# Fitting a minibinder to a strand and helix of SecA

How do you hold on to a surface that is both greasy and charged? Our site offers an exposed strand edge and, beside it, a helix faced with alanines and valines, bordered by acids and arginines. A binder has to cover the nonpolar part while living with those charged neighbors. The target is listed as the bacterial protein export ATPase SecA, and our sequence may be just one domain.

Here is the target: MDLIETERLVLRQQTLEDAAFILALMNDPEWFRYIGDRGIRTYEEARAYIQEGALKMYDRHDFGLYLMELKGDRTPVGICGLIKRDSLDDVDLGFALARAYRGNGYAREAAAATVAYARDVVGLCRVVAIVSPDNTDSLRLLEGLGFSFERLIDYPTGDRVNLLALAI

And here is our starting minibinder, 65 residues long: VRFRRLDRVDPARLSRRDPRIKRIFLVRHRKRGNFVFVRYRDGRSLVARLPEREAEELRRAFRAR

In silico complex, binder last:
């Protein structure tokens, strides 16, 4: 199992047993606002989402969105990882935290480790990130990691979003 | 190049108590192997691939904390 261990976090591959956590995360108001509502409402729908998303990504690319856990008791707090989308030429960085765990620097800690992983383990020369223009906290985080605005793009949800890029 | 990857790191010399170290990351990848990343407070970075035994030793040291 792939694993990234930071000061406070473990990032691991998702499993189907994470479906309850993923369901709760995907139905958080900030998820709806910044990522979009995919209509996933049941445990079985969340299991299918993991199967068709994260698990296929690991199989095809040897990376993907990992589950973020606190190191001590392994409490799930969010997701963070690399995504290859058909709609983009580049691999993008994604992250989301459960509401109770925002404001502790966890997303920045995970994202910094994920960028290092992208550069030195995966061997990427460039990583992008897709962020709603009004998501000021994520923009600040990404700029702090060295990402810079590149262009606006149309996201499949119909929204215009920022594409930020980082050369690595 | 000022910040270069290193081929090996002695895990016995790595300590989170070292005041020069800002961050350490550990990676295990089933196909690509084990890595340790060290970011120093002066801005230098170190990345090294580790044999499985050394990586396990370093992980145990992190968990014992």
């Amino acid at each position: 199992m792939d694993l990234i261990e930071t000061e406070r976090l473990v990032l691991r591959q998702q499993t189907l047993e994470d479906a309850a956590f993923i369901l709760a995360l995907m139905n958080d108001p900030e998820w709806f606002r910044y990522i979009g509502d995919r209509g996933i409402r049941t445990y079985e729908e969340a299991r299918a989402y993991i199967q068709e998303g994260a698990l296929k990504m690991y199989d095809r690319h040897d990376f993907g969105l990992y589950l973020m856990e606190l190191k001590g008791d392994r409490t799930p707090v969010g997701i963070c990882g690399l995504i290859k989308r058909d709609s983009l030429d580049d691999v993008d960085l994604g992250f989301a935290l459960a509401r109770a765990y925002r404001g502790n620097g966890y997303a920045r800690e995970a994202a910094a480790a994920t960028v290092a992983y992208a550069r030195d383990v995966v061997g990427l020369c460039r990583v992008v990130a897709i962020v709603s223009p009004d998501n000021t906290d994520s923009l600040r985080l990404l700029e702090g990691l060295g990402f810079s605005f590149e262009r606006l793009i149309d996201y499949p949800t119909g929204d215009r979003v920022n594409l930020l890029a980082l050369a690595i | 190049v000022r910040f270069r990857r290193l081929d090996r790191v002695d895990p016995a010399r790595l300590s989170r108590r070292d005041p020069r170290i800002k961050r350490i990351f550990l990676v295990r990848h089933r196909k690509r192997g084990n890595f340790v990343f060290v970011r120093y407070r002066d801005g230098r970075s170190l990345v090294a691939r580790l044999p499985e035994r050394e990586a396990e030793e370093l992980r145990r040291a992190f968990r014992a904390r």

Every structure and outcome we discuss comes from computation, with no affinity ever measured.

At the start, binder Leu26 and Arg28 pair backbone to backbone with target Glu5 and Leu3. Binder Phe25, Val27, Phe35 and Phe37 lie against the target helix, while the loop from His29 to Arg32 reaches target Asp2, Asp62 and Val121. A script chooses the mutations, always in the binder, and applies them to the best design so far.

## Lysine 22 to glutamate and phenylalanine 35 to tryptophan

Binding to the target under these mutations is predicted to improve. Position 22, on the second strand, has no steady target contact before or after. On the third strand, Trp35 rests on target Val121 as phenylalanine did, and its larger ring may cover that valine better. Binder Phe3 also gains contact with target Arg119. We cannot divide the credit, and both mutations go forward.

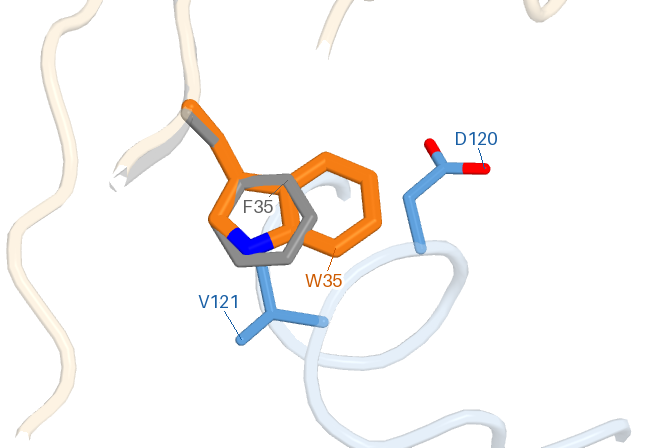
Phenylalanine 35 to tryptophan beside target Asp120 and Val121, with the old side chain gray, the new one orange and target residues blue. In every panel, a dashed line is a polar contact in that particular model; only those that persist from model to model count as bonds in the text.

## Valine 27 to leucine and histidine 29 to tyrosine

Per the model, this pair probably impairs recognition severely. Binder Val27 was nestled against target Ile4 and Tyr117, while His29 touched target Asp2, Tyr117 and Val121 and hydrogen bonded to the Asp62 backbone. Both replacements are larger, so crowding is plausible, but the binder can no longer be placed reliably. We keep neither.

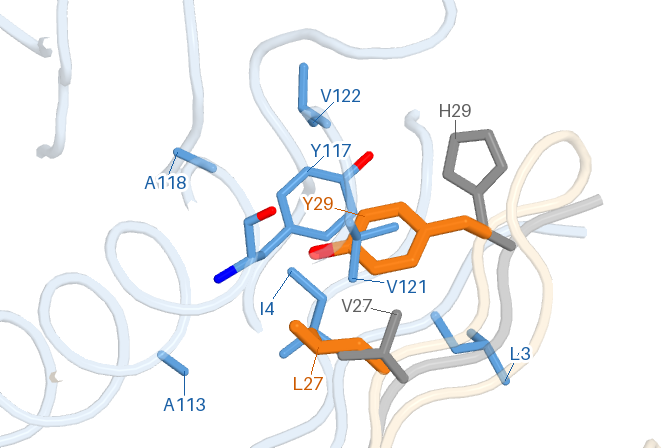
Valine 27 to leucine and histidine 29 to tyrosine, laid onto the earlier pose near target Ile4, Tyr117 and Val121.

## Arginine 49 to glutamate

For the binder carrying this mutation, predicted association is disfavored relative to the best design so far. Neither side chain at this fourth-strand position steadily touches the target. Binder Phe3 loses contact with target Arg119, but the contacts do not really explain the result. Arg49 stays.

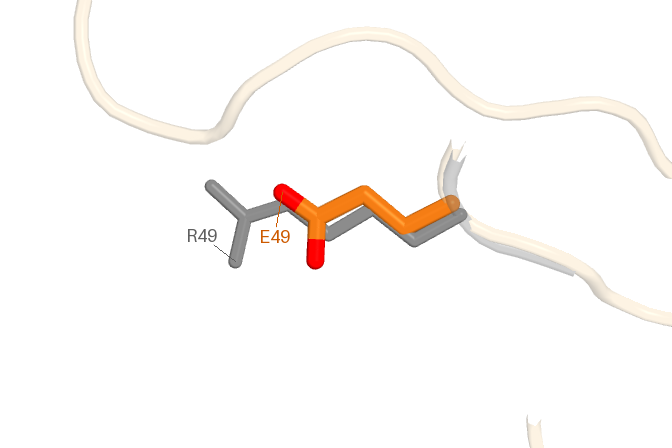
Arginine 49 to glutamate, with no target residue close enough to draw.

## Phenylalanine 3 to valine, phenylalanine 25 to serine and arginine 28 to glutamate

Predicted binding under these three is greatly impaired, and no dependable complex emerges. Binder Phe25 covered target Thr6, Ala112, Ala113 and Ala116, a patch that small, polar serine would probably leave bare. But binder Phe3 also leaned on target Arg119, and Arg28 on target Leu3, so the blame may be shared. We discard all three.

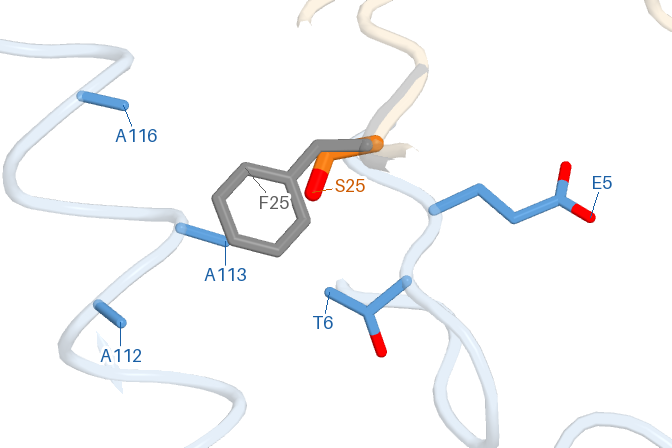
Phenylalanine 25 to serine beside target Thr6, Ala112, Ala113 and Ala116.

## Histidine 29 to threonine

According to the model, this mutation probably impairs recognition. Threonine keeps the loop's contact with target Asp2 but gives up Tyr117, Val121 and the hydrogen bond to the Asp62 backbone. Binder Phe3 and Arg32 also lose their packing against target Arg119 and Val122, respectively. With these neighbors, the shorter side chain seems to leave the loop less supported, and we do not take it.

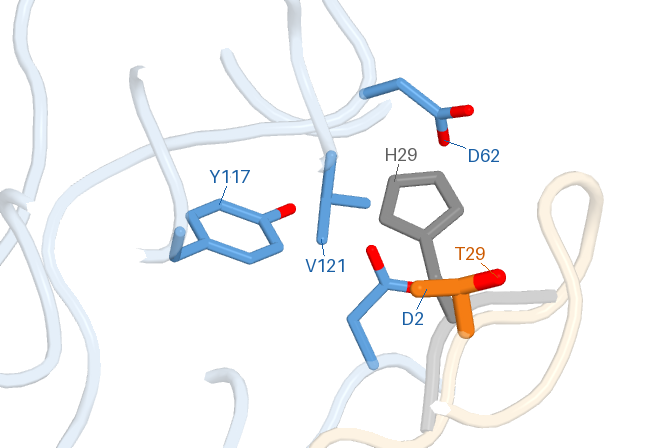
Histidine 29 to threonine among target Asp2, Asp62, Tyr117 and Val121.

## Phenylalanine 25 to leucine and leucine 26 to glycine

With this pair, computed association is strongly disfavored relative to the best design so far. Leucine takes the flat ring away from the target's alanine patch. Glycine could still make the backbone bond to target Glu5, but its flexibility may loosen the binder's pairing strand. There is no trustworthy structure in which to check either idea, and both mutations are dropped.

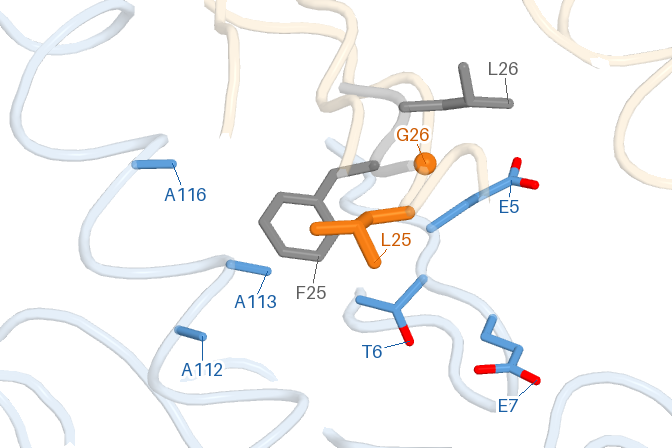
Phenylalanine 25 to leucine and leucine 26 to glycine, laid onto the earlier pose near target Glu5, Thr6 and Ala113.

## Phenylalanine 25 to tyrosine and arginine 32 to valine

Binding under these mutations is expected to be badly impaired, with the binder's placement left uncertain. Tyrosine brings a hydroxyl to the alanine patch, where it may be buried without a partner. Valine removes the long side chain with which binder Arg32 lay against target Val121 and Val122 and bonded to their backbone. Either could be costly, and neither is kept.

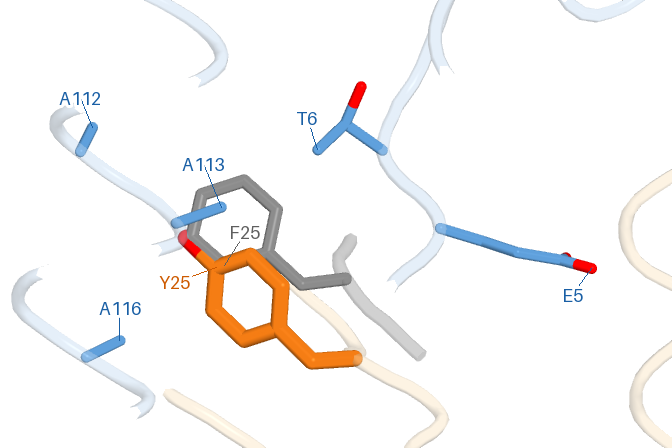
Phenylalanine 25 to tyrosine beside target Thr6, Ala112, Ala113 and Ala116.

## Histidine 29 to tyrosine and phenylalanine 37 to leucine

Per the model, these two probably do great harm to recognition. Binder His29 sat among target Asp2, Tyr117 and Val121, and Phe37 covered target Ala116, Asp120 and Val121; now no convincing arrangement appears. That has happened twice with Tyr29, suggesting that its ring fits poorly, though we have not seen it alone. We set this design aside.

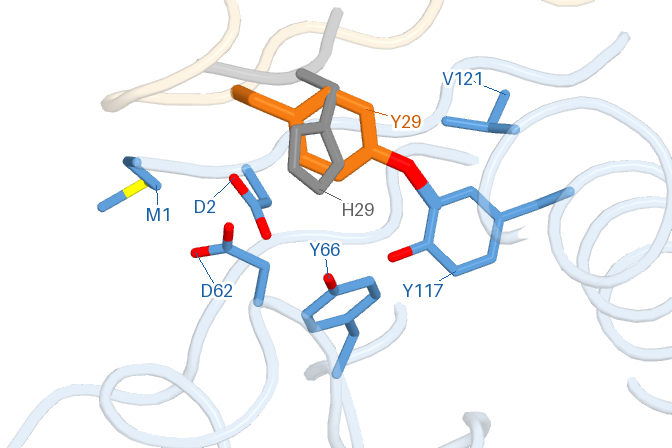
Histidine 29 to tyrosine among target Asp2, Asp62, Tyr117 and Val121.

## Phenylalanine 3 to serine and arginine 30 to glutamate

For the binder carrying this pair, predicted association is favored over the best design so far. Yet Ser3, on the first strand, gives up the packing against target Arg119. Glu30 keeps the loop's backbone bond to target Asp2, but loses a salt bridge to target Asp62 and puts a negative charge near Asp2. The contacts do not explain the gain. Both mutations go forward.

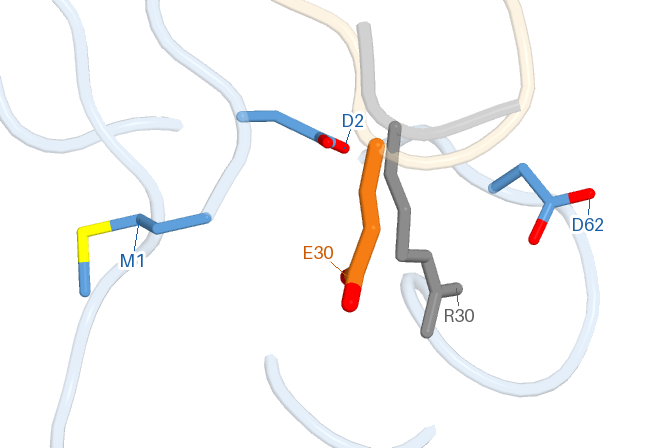
Arginine 30 to glutamate near target Met1, Asp2 and Asp62.

## Lysine 31 to aspartate

Modelled binding under this single mutation is severely impaired. Binder Lys31 lay against target Asp62 and formed a salt bridge with it; with aspartate, the model finds no reliable way to dock. A short acid facing another acid, right beside binder Glu30, probably turns attraction into repulsion. We keep the lysine.

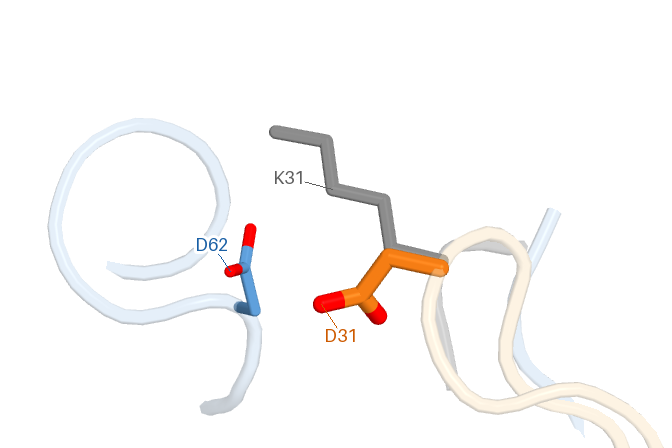
Lysine 31 to aspartate, laid onto the earlier pose beside target Asp62.

## Arginine 5 to valine

The model suggests that this mutation leaves recognition intact. Neither residue at this first-strand position makes a lasting target contact, which may be why losing both charge and length matters so little. With nothing gained, Arg5 remains.

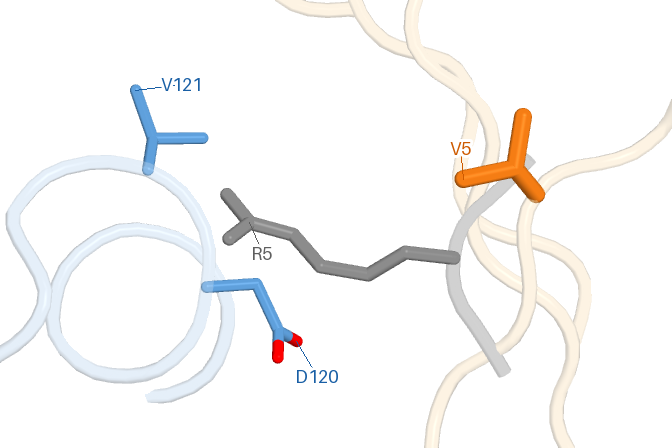
Arginine 5 to valine, with target Asp120 and Val121.

## Phenylalanine 37 to isoleucine

With isoleucine here, computed association is favored over the best design so far. Ile37 still touches target Ala116 and Asp120, though no longer Val121. Meanwhile, binder His29 gains hydrogen bonds to target Asp2 and Tyr117. A compact, beta-branched side chain suits a strand, and it may let the nearby loop settle more closely. We carry it forward.

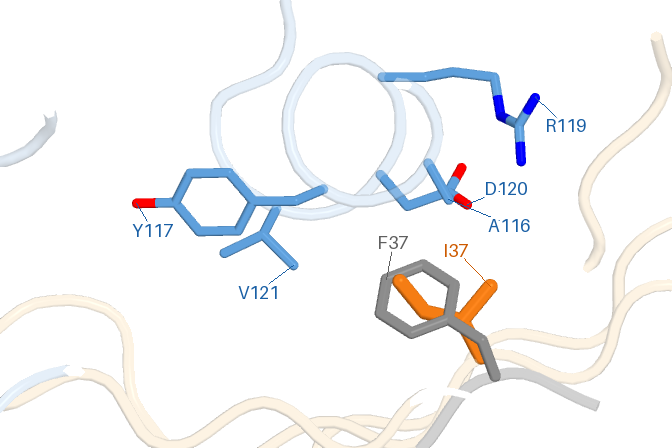
Phenylalanine 37 to isoleucine beside target Ala116, Asp120 and Val121.

## Serine 3 to threonine, isoleucine 37 to glutamine and arginine 39 to leucine

Binding under this trio is predicted to be greatly impaired. By now binder Ser3 hydrogen bonds to target Arg119 and Asp120, which Thr3 only grazes. Gln37 still touches target Ala116 and adds hydrogen bonds to its backbone and to Asp120, while position 39 has no steady contact either way. Notice that new hydrogen bonds need not pay, perhaps because polar groups must shed water to make them. None of the three is kept.

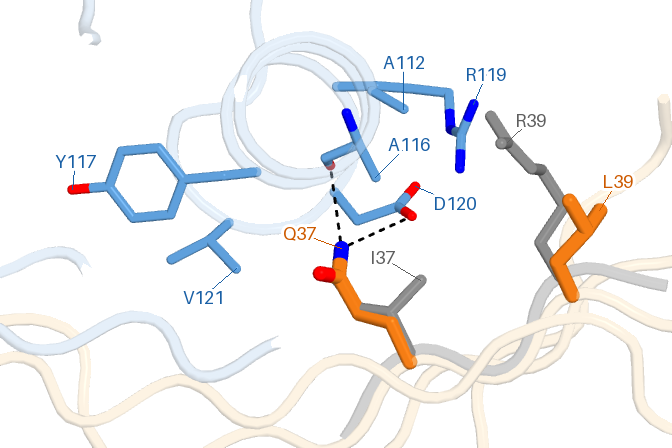
Isoleucine 37 to glutamine and arginine 39 to leucine near target Ala116, Arg119 and Asp120.

## Arginine 23 to tyrosine and valine 47 to tyrosine

Per the model, the two tyrosines probably leave recognition as it was. On the second strand, Tyr23 hydrogen bonds to target Arg108, where arginine had no steady partner. On the fourth, Tyr47 rests on target Asp120 as valine did. Binder Ser3 also packs against target Arg119. These extra contacts bring no net advantage, so we pass over this design.

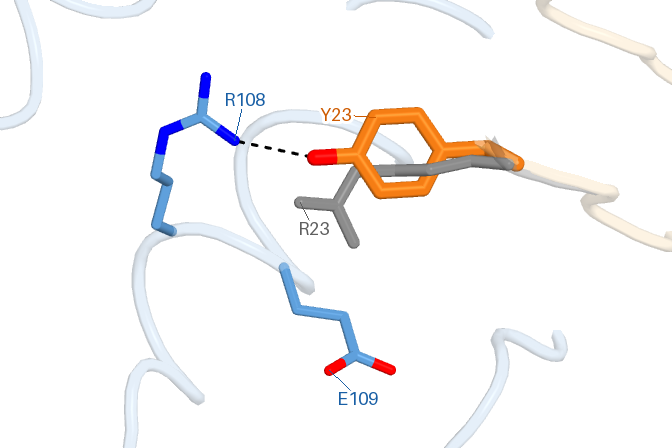
Arginine 23 to tyrosine near target Arg108 and Glu109.

## Arginine 23 to tyrosine, arginine 39 to aspartate and tyrosine 40 to phenylalanine

For the binder carrying these three, predicted association is favored over the best design so far. None of the old residues steadily touched the target. Now Tyr23 lies on target Ala112, and Asp39, on the third strand, forms a salt bridge with target Arg119; Phe40 stays out of the interface. Replacing a like charge with an opposite one is an appealing explanation, but no design isolates it. All three go forward.

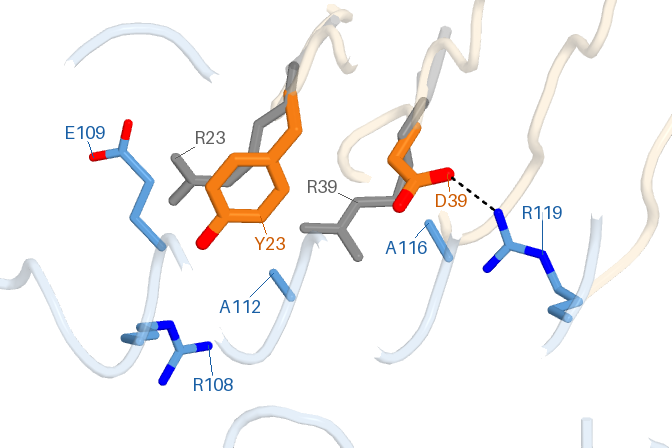
Arginine 23 to tyrosine and arginine 39 to aspartate near target Arg108, Ala112 and Arg119.

## Valine 9 to phenylalanine, histidine 29 to threonine and valine 47 to tyrosine

Computed binding under these mutations is improved. Loop position 9 has no steady target contact either way, and position 47 stays on target Asp120. Thr29 still touches target Asp2 but loses Tyr117 and histidine's hydrogen bonds, and binder Val27 loses target Val121. In return, binder Glu30 meets target Met1 and bonds to its backbone, and Arg32 forms a salt bridge with target Asp62.

Remember that Thr29 alone fared worse earlier. Here the loop seems to find compensating contacts, or the companion mutations may outweigh its cost. We keep all three.

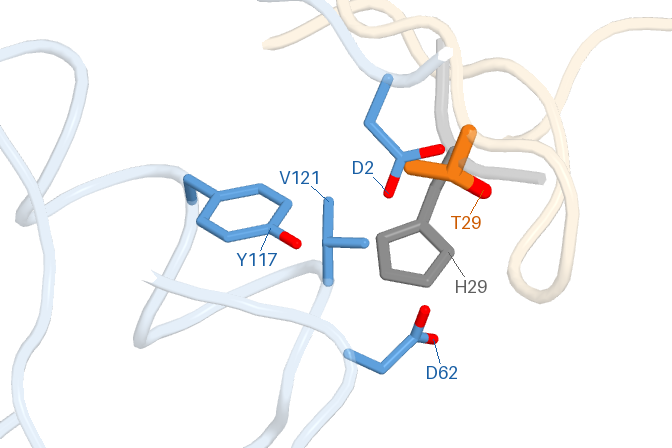
Histidine 29 to threonine, with target Asp2, Asp62, Tyr117 and Val121.

## Aspartate 10 to glutamate and glutamate 52 to aspartate

In the model, this pair probably leaves recognition intact. Position 10 is in a loop and position 52 in the binder's second helix, and neither engages the target before or after. Both keep their charge, so the target presumably notices little. We adopt neither.

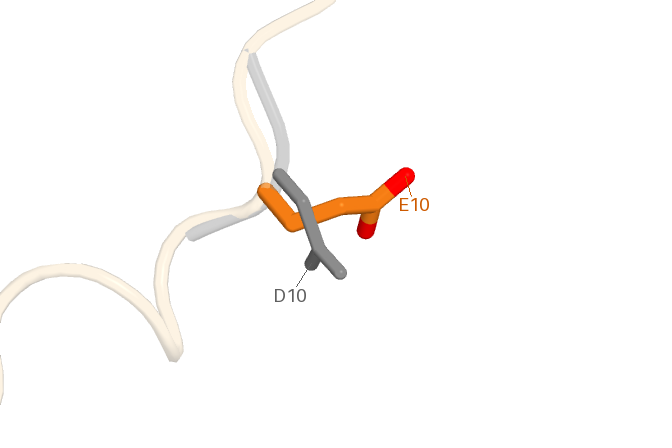
Aspartate 10 to glutamate, with no target residue near enough to draw.

## Phenylalanine 62 to leucine

With leucine here, predicted association is on par with the best design so far. Binder Phe62, on the second helix, lay against target Glu5 and Thr6, and leucine loses those contacts. Elsewhere, binder Ser45 gains a hydrogen bond to target Asp120, while binder Asp39 comes close to that same acid. The ring appears dispensable, but without a gain we retain it.

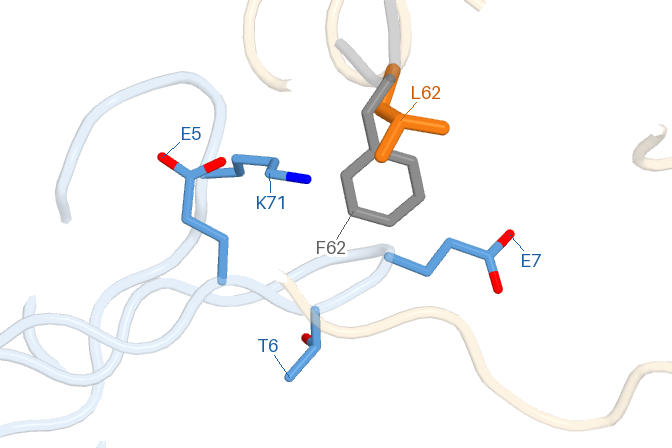
Phenylalanine 62 to leucine near target Glu5, Thr6, Glu7 and Lys71.

## Aspartate 39 to serine, tyrosine 47 to phenylalanine and phenylalanine 62 to alanine

Binding under these three is predicted to be heavily impaired. Ser39 loses the salt bridge to target Arg119, Phe47 stays on target Asp120, and Ala62 leaves target Glu5 and Thr6, merely brushing Leu3, Val10 and Arg74. Binder Arg63 also loses its salt bridge to target Glu5. Binder Tyr23, Leu26 and Ser45 gain contacts with target Glu109, Glu5 and Asp120, respectively, but the lost charge pairs and helix packing may matter more. We discard this design.

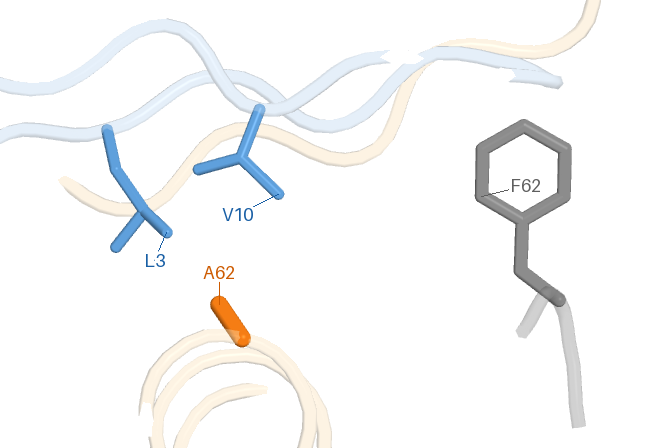
Phenylalanine 62 to alanine near target Leu3 and Val10, with the old binder laid onto the new pose.

## What this target asks of a binder

The overall best is the design that added Phe9, Thr29 and Tyr47, having inherited Ser3, Glu22, Tyr23, Glu30, Trp35, Ile37, Asp39 and Phe40. Its interface is modelled with confidence, and its predicted binding is far better than where we began.

Here is its sequence: VRSRRLDRFDPARLSRRDPRIEYIFLVRTEKRGNWVIVDFRDGRSLYARLPEREAEELRRAFRAR

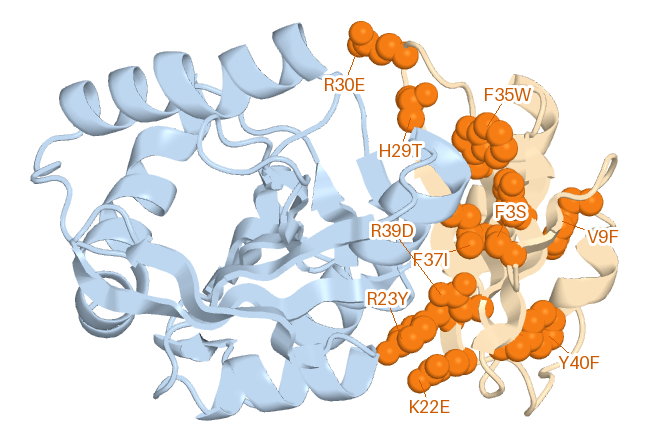
The whole final complex, with the target pale blue, the binder pale orange and side chains that differ from the start as orange spheres.

So what do the predictions favor? First, strand pairing through binder positions 26 and 28, with nonpolar side chains alongside: Phe25 over the target's alanines, Val27 against target Ile4 and Tyr117, and an aromatic ring at 35 on target Val121. At binder position 37, compact isoleucine is preferred to phenylalanine, the one gain we can assign to a single mutation.

Second, they favor complementary groups around that core. Binder Lys31 and Arg32 face target Asp62, and binder Arg63 meets target Glu5. Binder Glu22 and Asp39 pair with target Arg108 and Arg119, while binder Tyr23 reaches target Arg108 and Ala112, and binder Ser3 and Tyr47 meet target Asp120.

They disfavor aspartate at binder position 31 and, for unclear reasons, glutamate at 49. They also caution against replacing Phe25, or introducing Gly26, Tyr29 or Gln37, although we see those only in combination with other mutations. Binder positions 5, 10 and 52 look tolerant of the changes tried. And as Thr29 reminds us, a mutation that the predictions disfavor in one setting can belong to a better design in another.